The target is a polyketide cyclase / dehydrase and lipid transport protein from unclassified Actinomycetes.

Target sequence: MPTRRSHVIVKGAPDEVWGLIRDPLGWNPWFPEMGESSMEGDLRTITLPSGLSIVEQITTVDDELRRFQYRIVENFVIKDHLSTIDVFDLGDGTSLVSYSLEIQPDAMAIMLGYVTGQALLHLREIFEGE

Starting minibinder sequence: PKKLTEEEKEKKKKKLEKIVYKIQDKLYKEAVKILEKNGIDAGGYDNYDKATDDQQKAKKKVFEVDFNVYEAAETAYEEIQQ

This is the structural model for those sequences.
Amino acid sequence: MPTRRSHVIVKGAPDEVWGLIRDPLGWNPWFPEMGESSMEGDLRTITLPSGLSIVEQITTVDDELRRFQYRIVENFVIKDHLSTIDVFDLGDGTSLVSYSLEIQPDAMAIMLGYVTGQALLHLREIFEGE
Amino acid sequence: PKKLTEEEKEKKKKKLEKIVYKIQDKLYKEAVKILEKNGIDAGGYDNYDKATDDQQKAKKKVFEVDFNVYEAAETAYEEIQQ
Repeated sequence: MPTRRSHVIVKGAPDEVWGLIRDPLGWNPWFPEMGESSMEGDLRTITLPSGLSIVEQITTVDDELRRFQYRIVENFVIKDHLSTIDVFDLGDGTSLVSYSLEIQPDAMAIMLGYVTGQALLHLREIFEGE
Repeated sequence: PKKLTEEEKEKKKKKLEKIVYKIQDKLYKEAVKILEKNGIDAGGYDNYDKATDDQQKAKKKVFEVDFNVYEAAETAYEEIQQ
């Protein structure tokens, strides 16, 4: 199963950055591709502009580690998935945000790697104030 | 028209799976070549603090094709399931 990992350095304290990430329904400011999302139990449903849905299970929201994990529930194309976001304190008022994923089939790693990378860039922009 | 039986749905699903896997395999191999030509590790790690505009453009091109195939495949499957 291919792994793809990305990071960005964000000009924000770890708890401020984590505050944006830890709410599964609060991602739109930095992850606009989420579109309309809803939760039922631990399942987040994302409705794409096409009308297709992606269902994700939120498996970890750890405030001590500042770690968010979720997996796409198997659908016709996507057979296995886990994404992990970690926020690390760099000790100088900035944070390193790591976004990693493991997915099958291999082609989906490139697709999701782009979307998650764009999300990291948007997250950085929020803390740059521009 | 009459709803498909579960056997008919399974047969159509298997045909669709074969088509989608062939398309995705070909596109994945092409995507790897495009990414590597632009200095992007197709199987690895991205540092977005060092990413160039040309690298991001290359990633976007690959994404658009892959996403279109993903949506077409899922839509076709939903039509089979109706």

All structures and binding changes described here are computed predictions for each variant, not measurements.

## Step 1: K60E and A73K

Mutating K60E and A73K in the binder's second helix gives a much poorer predicted binder than the starting design, which remains the incumbent. Originally, K60 rests against target Y114 and A73 against target F76. The variant cannot be placed reliably on the target, so its contacts offer no explanation, and neither mutation can be blamed alone.

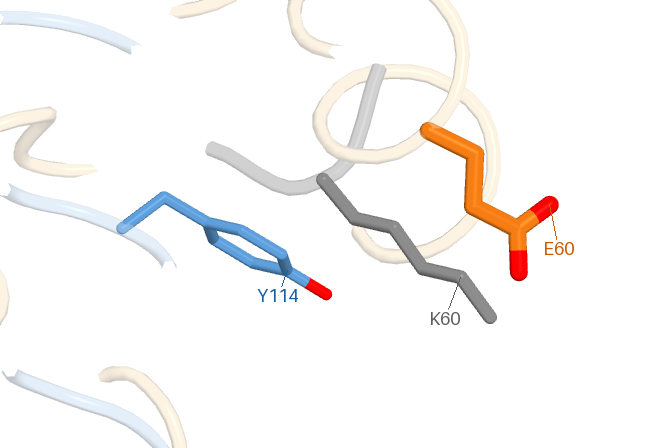
K60E beside target Y114, with the old side chain in gray, the new one in orange and target residues in blue. Each close-up shows one of several predicted models, with close polar atoms joined by dashes; the text goes by what most predictions agree on, which may be fewer bonds.

## Step 2: D66L

D66L, in the second helix, makes a better predicted binder and becomes the incumbent. The aspartate lies against target M111, whereas leucine reaches both I110 and M111. Replacing a charge with a hydrocarbon probably suits this nonpolar patch of target helix. The gain comes even though binder D46 and Y48 lose their backbone hydrogen bonds to target H7.

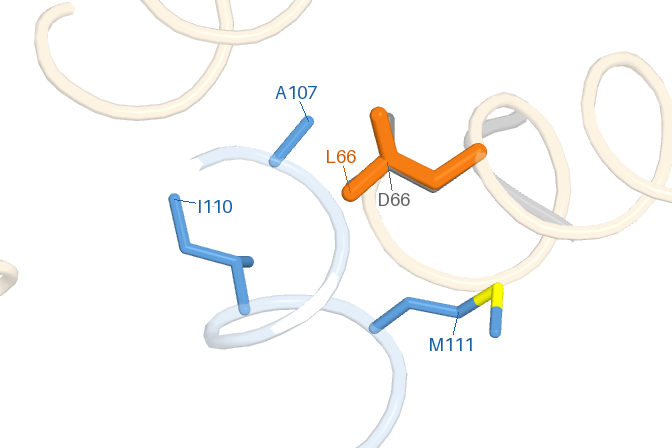
D66L with target A107, I110 and M111.

## Step 3: F67L

With F67L in the second helix, the design is a comparable predicted binder, and the incumbent stays. Phenylalanine spans target L48 and M111, while the smaller leucine keeps only M111. The ring's reach to target L48 therefore appears to add little.

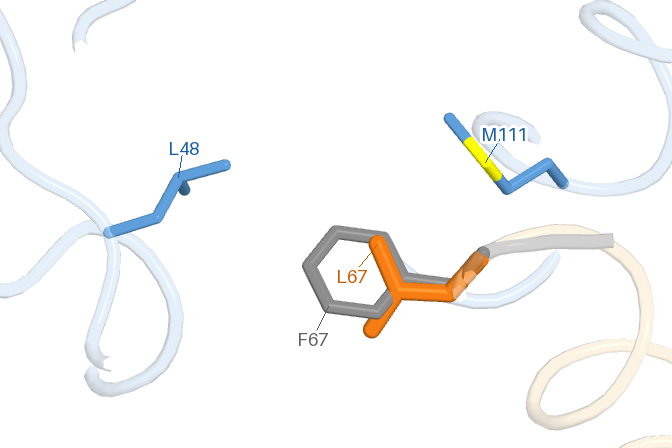
F67L with target L48 and M111.

## Step 4: L66Y

A much poorer predicted binder results from L66Y in the second helix, so leucine is retained. Tyrosine keeps target M111 but trades I110 for A107 and M108, and nearby binder Y70 loses its own contact with target M111. A bulky ring with a polar tip may fit this patch badly and disturb the neighbouring packing.

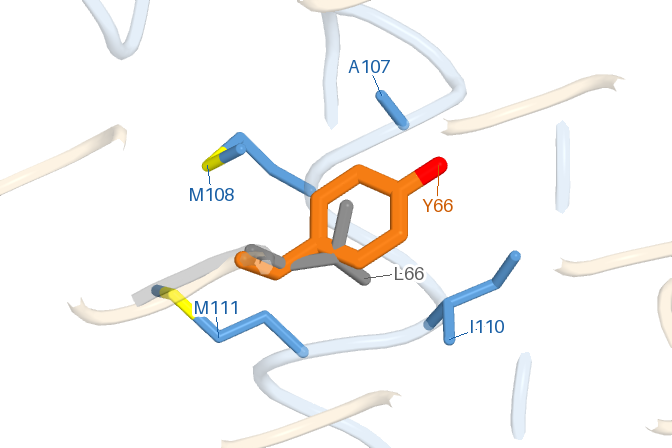
L66Y among target A107, M108, I110 and M111.

## Step 5: F67R

The second-helix mutation F67R yields neither a better nor a poorer predicted binder and is not kept. Arginine gives up the ring's contact with target L48 and only grazes M111. That even a charged residue is tolerated suggests that the interface depends little on hydrophobic packing from this position.

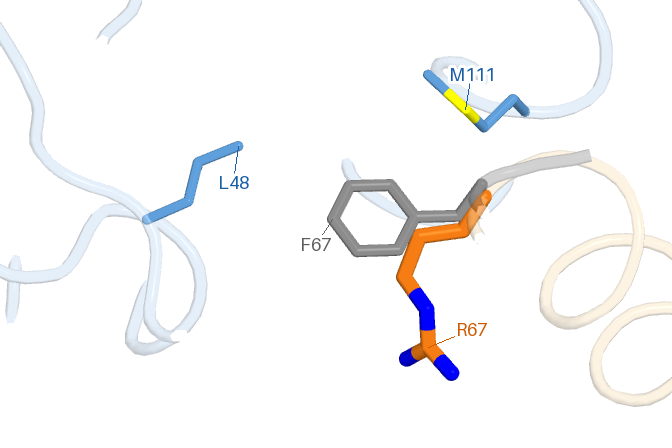
F67R beside target L48 and M111.

## Step 6: Q24F, Y28K and F63Y

Q24F and Y28K in the first helix, combined with F63Y in the second, give a predicted binder on a par with the incumbent, and none is carried forward. F24 settles against target V77, A107 and M108, which glutamine only brushes. K28 forms a salt bridge with target D106 but lacks tyrosine's contact with I110. Y63 meets the same target residues as phenylalanine: M111, Y114 and V115. Gains and losses may cancel, or each may be small.

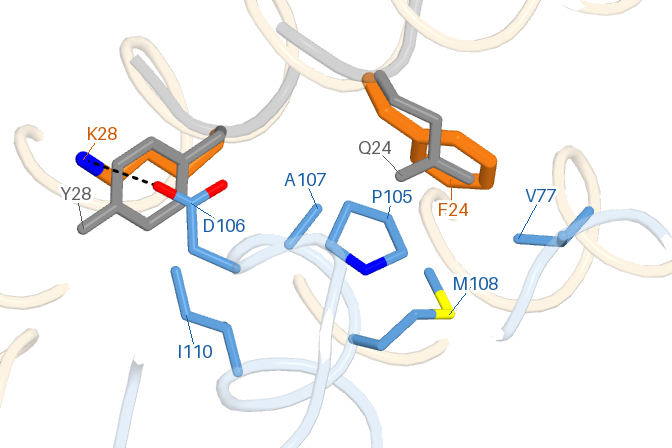
Y28K and Q24F with target V77, P105, D106, A107, M108 and I110.

## Step 7: L16S, A31M and F67Y

The variant carrying L16S and A31M in the first helix and F67Y in the second is a far poorer predicted binder and is discarded. S16 still touches target F76, M31 loses alanine's faint contact with target I110, and Y67 retains target L48 and M111. These modest changes do not explain so large a drop. Serine offers less nonpolar surface and favors helices less than leucine does, but its effect is not isolated here.

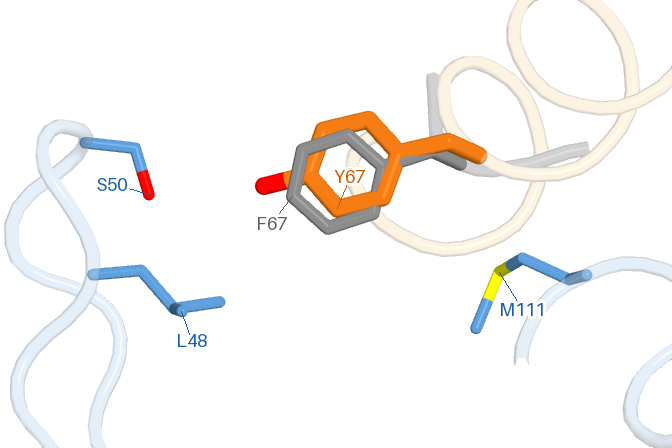
F67Y with target L48, S50 and M111.

## Step 8: K13I and Y48M

Together, K13I in the first helix and Y48M in the loop after the binder's strand produce a better predicted binder, the new incumbent. Position 13 only skims target F76 with either residue. Y48 contacts target G117 and L121, and methionine adds S6, H7 and L120. The backbone hydrogen bonds from binder positions 46 and 48 to target H7 also return. A flexible side chain may fit more easily between the target's strand and helix, although the gain belongs to the pair of mutations.

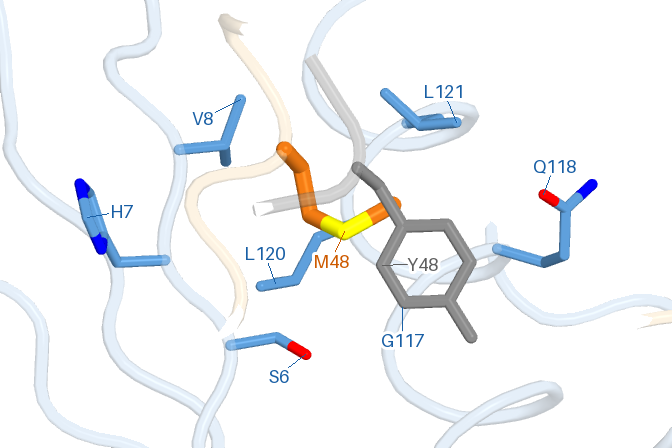
Y48M among target S6, H7, V8, G117, Q118, L120 and L121.

## Step 9: L66V

Shortening a second-helix side chain with L66V makes a poorer predicted binder, and the incumbent keeps leucine. Valine contacts target A107 and I110 but no longer reaches M111, and binder L35 loses its contact with target I110. Taken with the aspartate and tyrosine results, this suggests a need for a medium-sized aliphatic residue that covers target I110 and M111 together.

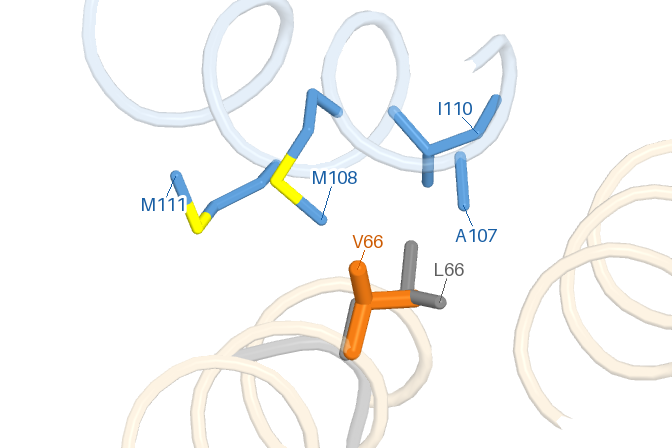
L66V with target A107, M108, I110 and M111.

## Step 10: Q24L, L35Y and E74M

Q24L and L35Y in the first helix, with E74M in the second, give a better predicted binder, and all three enter the incumbent. L24 turns glutamine's glancing contacts with target A107 and M108 into firmer packing. Y35 keeps target I110 and adds R4. M74 lies against target L52, N75, F76 and V77, as glutamate does, but gives up its hydrogen bonds to the backbone of the last two.

Elsewhere, binder Y21 gains a hydrogen bond to the backbone of target V77 and contacts with K79 and P105. Broader nonpolar coverage plausibly contributes, though no single mutation can be credited.

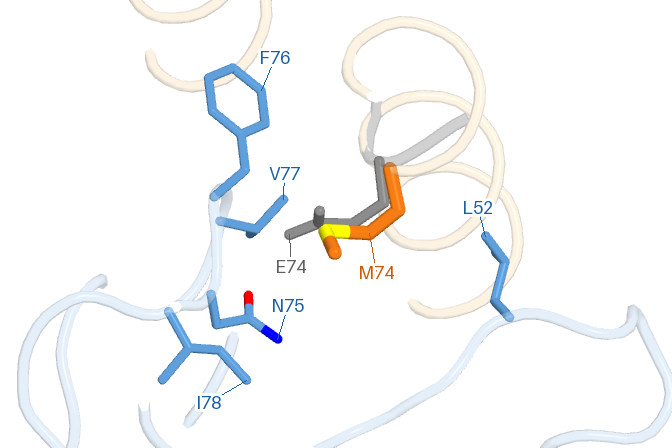
E74M with target L52, N75, F76, V77 and I78.

## Step 11: I40V, K59A and Y77M

The design becomes a poorer predicted binder with I40V in the loop before the strand and K59A and Y77M in the second helix, so the incumbent stands. V40 loses isoleucine's marginal contact with target R4, and binder Y35 and D41 also let go of that arginine, although binder A42 gains a hydrogen bond to it. A59 still meets target Y114, and M77 still meets target F76. Smaller side chains may cover these rings less well, but that cannot be separated from the rearrangement around target R4.

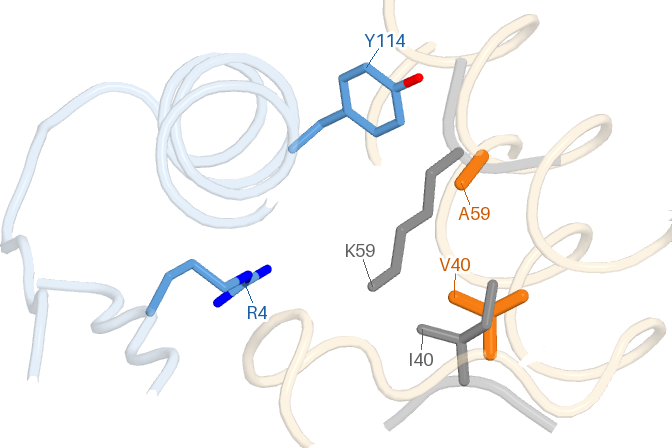
K59A and I40V with target Y114 and R4.

## Step 12: Y28E and M48Y

Pairing Y28E in the first helix with the loop reversion M48Y leaves a similar predicted binder, and neither is adopted. E28 loses target I110 and brings a negative charge close to target D106. Y48 drops methionine's packing against target H7 and L120, but keeps the backbone hydrogen bond to H7 and adds one to R124. Binder A31 picks up target I110, which may compensate. The result cautions against assigning the gain in step 8 to methionine alone.

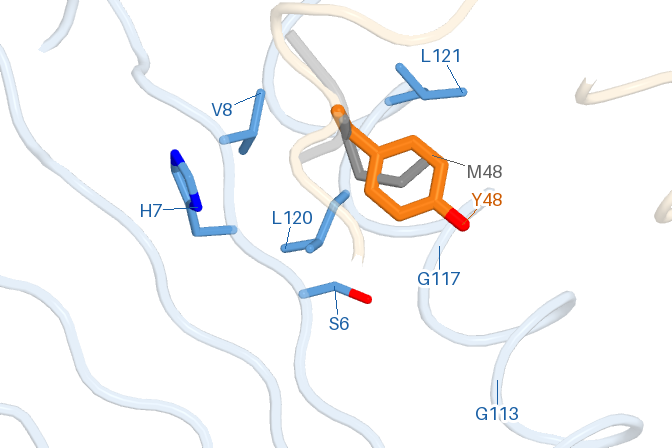
M48Y among target S6, H7, V8, G113, G117, L120 and L121.

## Step 13: E78V

E78V, near the end of the second helix, is about as good a predicted binder as the incumbent, which is retained. Both glutamate and valine make only slight contact with target L52. The position seems too peripheral for a swap from charged to nonpolar to matter.

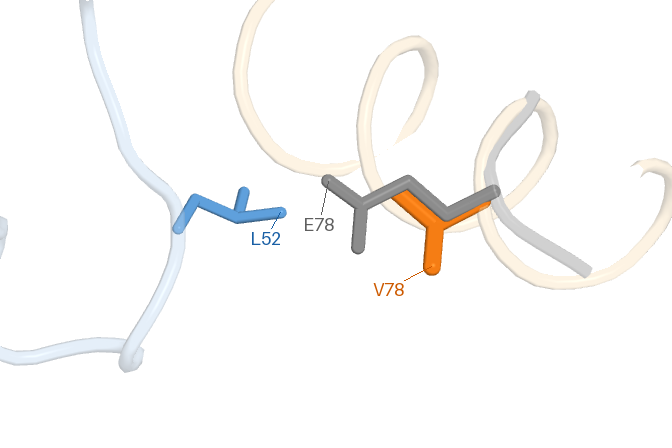
E78V beside target L52.

## Step 14: Y21I

An essentially equivalent predicted binder comes from Y21I in the first helix, and tyrosine stays. Y21 hydrogen bonds to the backbone of target V77 and lies against V77, K79 and P105, whereas isoleucine has no persistent contact with the target. Extensive as they look, the tyrosine's interactions appear dispensable.

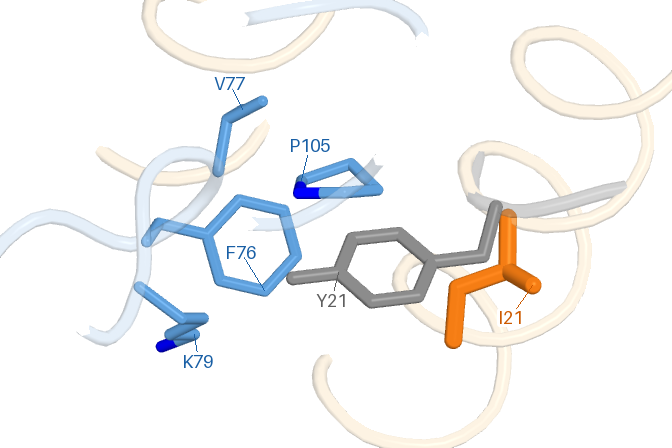
Y21I with target F76, V77, K79 and P105.

## Step 15: F67I

After F67I in the second helix, the design is no better or poorer as a predicted binder, and the incumbent is unchanged. Isoleucine holds target M111 and loses target L48, as leucine does at this position. This supports the inference that the aromatic ring is not required.

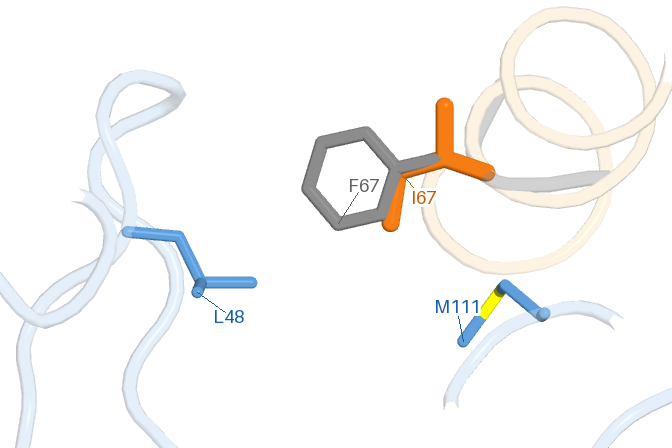
F67I with target L48 and M111.

## Step 16: D41T and Y45F

D41T in the loop and Y45F in the adjoining strand give a comparable predicted binder and are not kept. Position 41 bonds to target R4 through its backbone, which threonine does as well as aspartate. F45 stays against target R5 but loses tyrosine's packing and hydrogen bond with H7. The backbone pairing between the two proteins' strands persists and may matter more than these side chains.

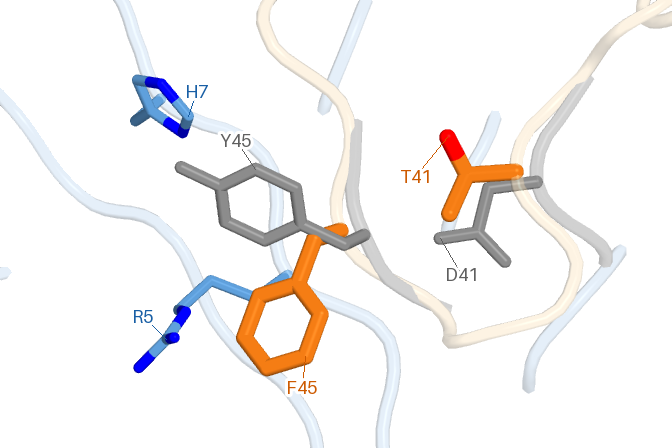
Y45F and D41T with target R5 and H7.

## Step 17: Y28W, D46Q and M74I

Combining Y28W in the first helix, D46Q in the strand and M74I in the second helix yields a predicted binder level with the incumbent, which stays. W28 retains target D106 and A107 but loses I110. Q46 preserves the backbone pairing and exchanges a salt bridge with target R4 for hydrogen bonds to S6 and the backbone of G113. I74 keeps target L52 and V77 while losing N75 and F76. The new hydrogen bonds may offset these losses, though the individual effects are unresolved.

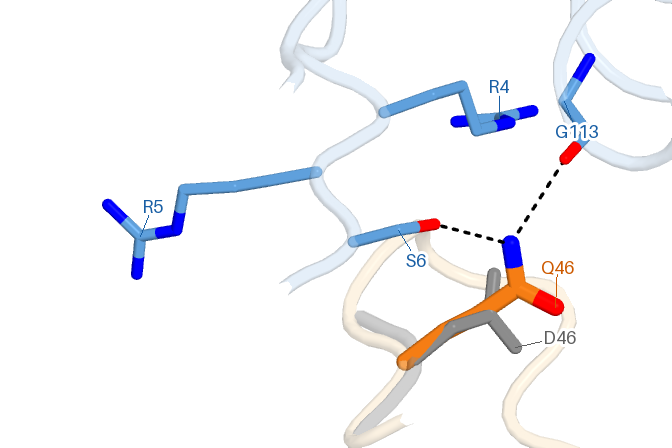
D46Q with target R4, R5, S6 and G113.

## The final design and what the target favors

The best design overall is the incumbent from step 10, a far better predicted binder than the start. It carries K13I, Q24L, L35Y, Y48M, D66L and E74M, and its interface is modelled with confidence.

Final sequence: PKKLTEEEKEKKIKKLEKIVYKILDKLYKEAVKIYEKNGIDAGGYDNMDKATDDQQKAKKKVFEVLFNVYEAAMTAYEEIQQ

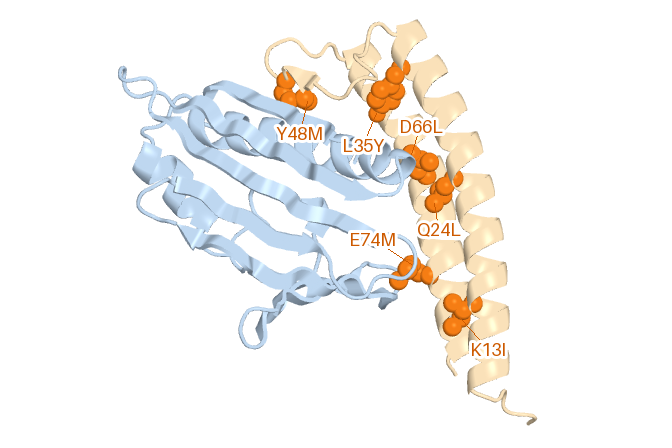
The whole final complex, with the target in pale blue, the binder in pale orange and side chains that differ from the start as orange spheres.

The predictions favor well-fitted nonpolar packing along the target helix bearing A107, M108, I110 and M111. The clearest evidence is at binder position 66, where leucine outperforms charged aspartate, shorter valine and bulky tyrosine. Binder L24, Y28, Y35, F63 and Y70 cover the surrounding surface, while K59 and K60 lie against target Y114.

On one side, the favored designs pair the backbone of binder residues 44 to 48 with target R5 and H7, and place a large side chain, methionine or tyrosine, at position 48 against target G117 and L121. On the other, binder I13, L16, M74 and Y77 surround target F76 with mostly nonpolar side chains. The preferences in these two regions rest on combined mutations and are less certain.

The predictions are tolerant of the changes tried at binder positions 21 and 78, and of leucine, isoleucine or arginine at 67. Besides a charged or ill-sized residue at 66, they disfavor three combinations: K60E with A73K, L16S with A31M and F67Y, and, less severely, I40V with K59A and Y77M.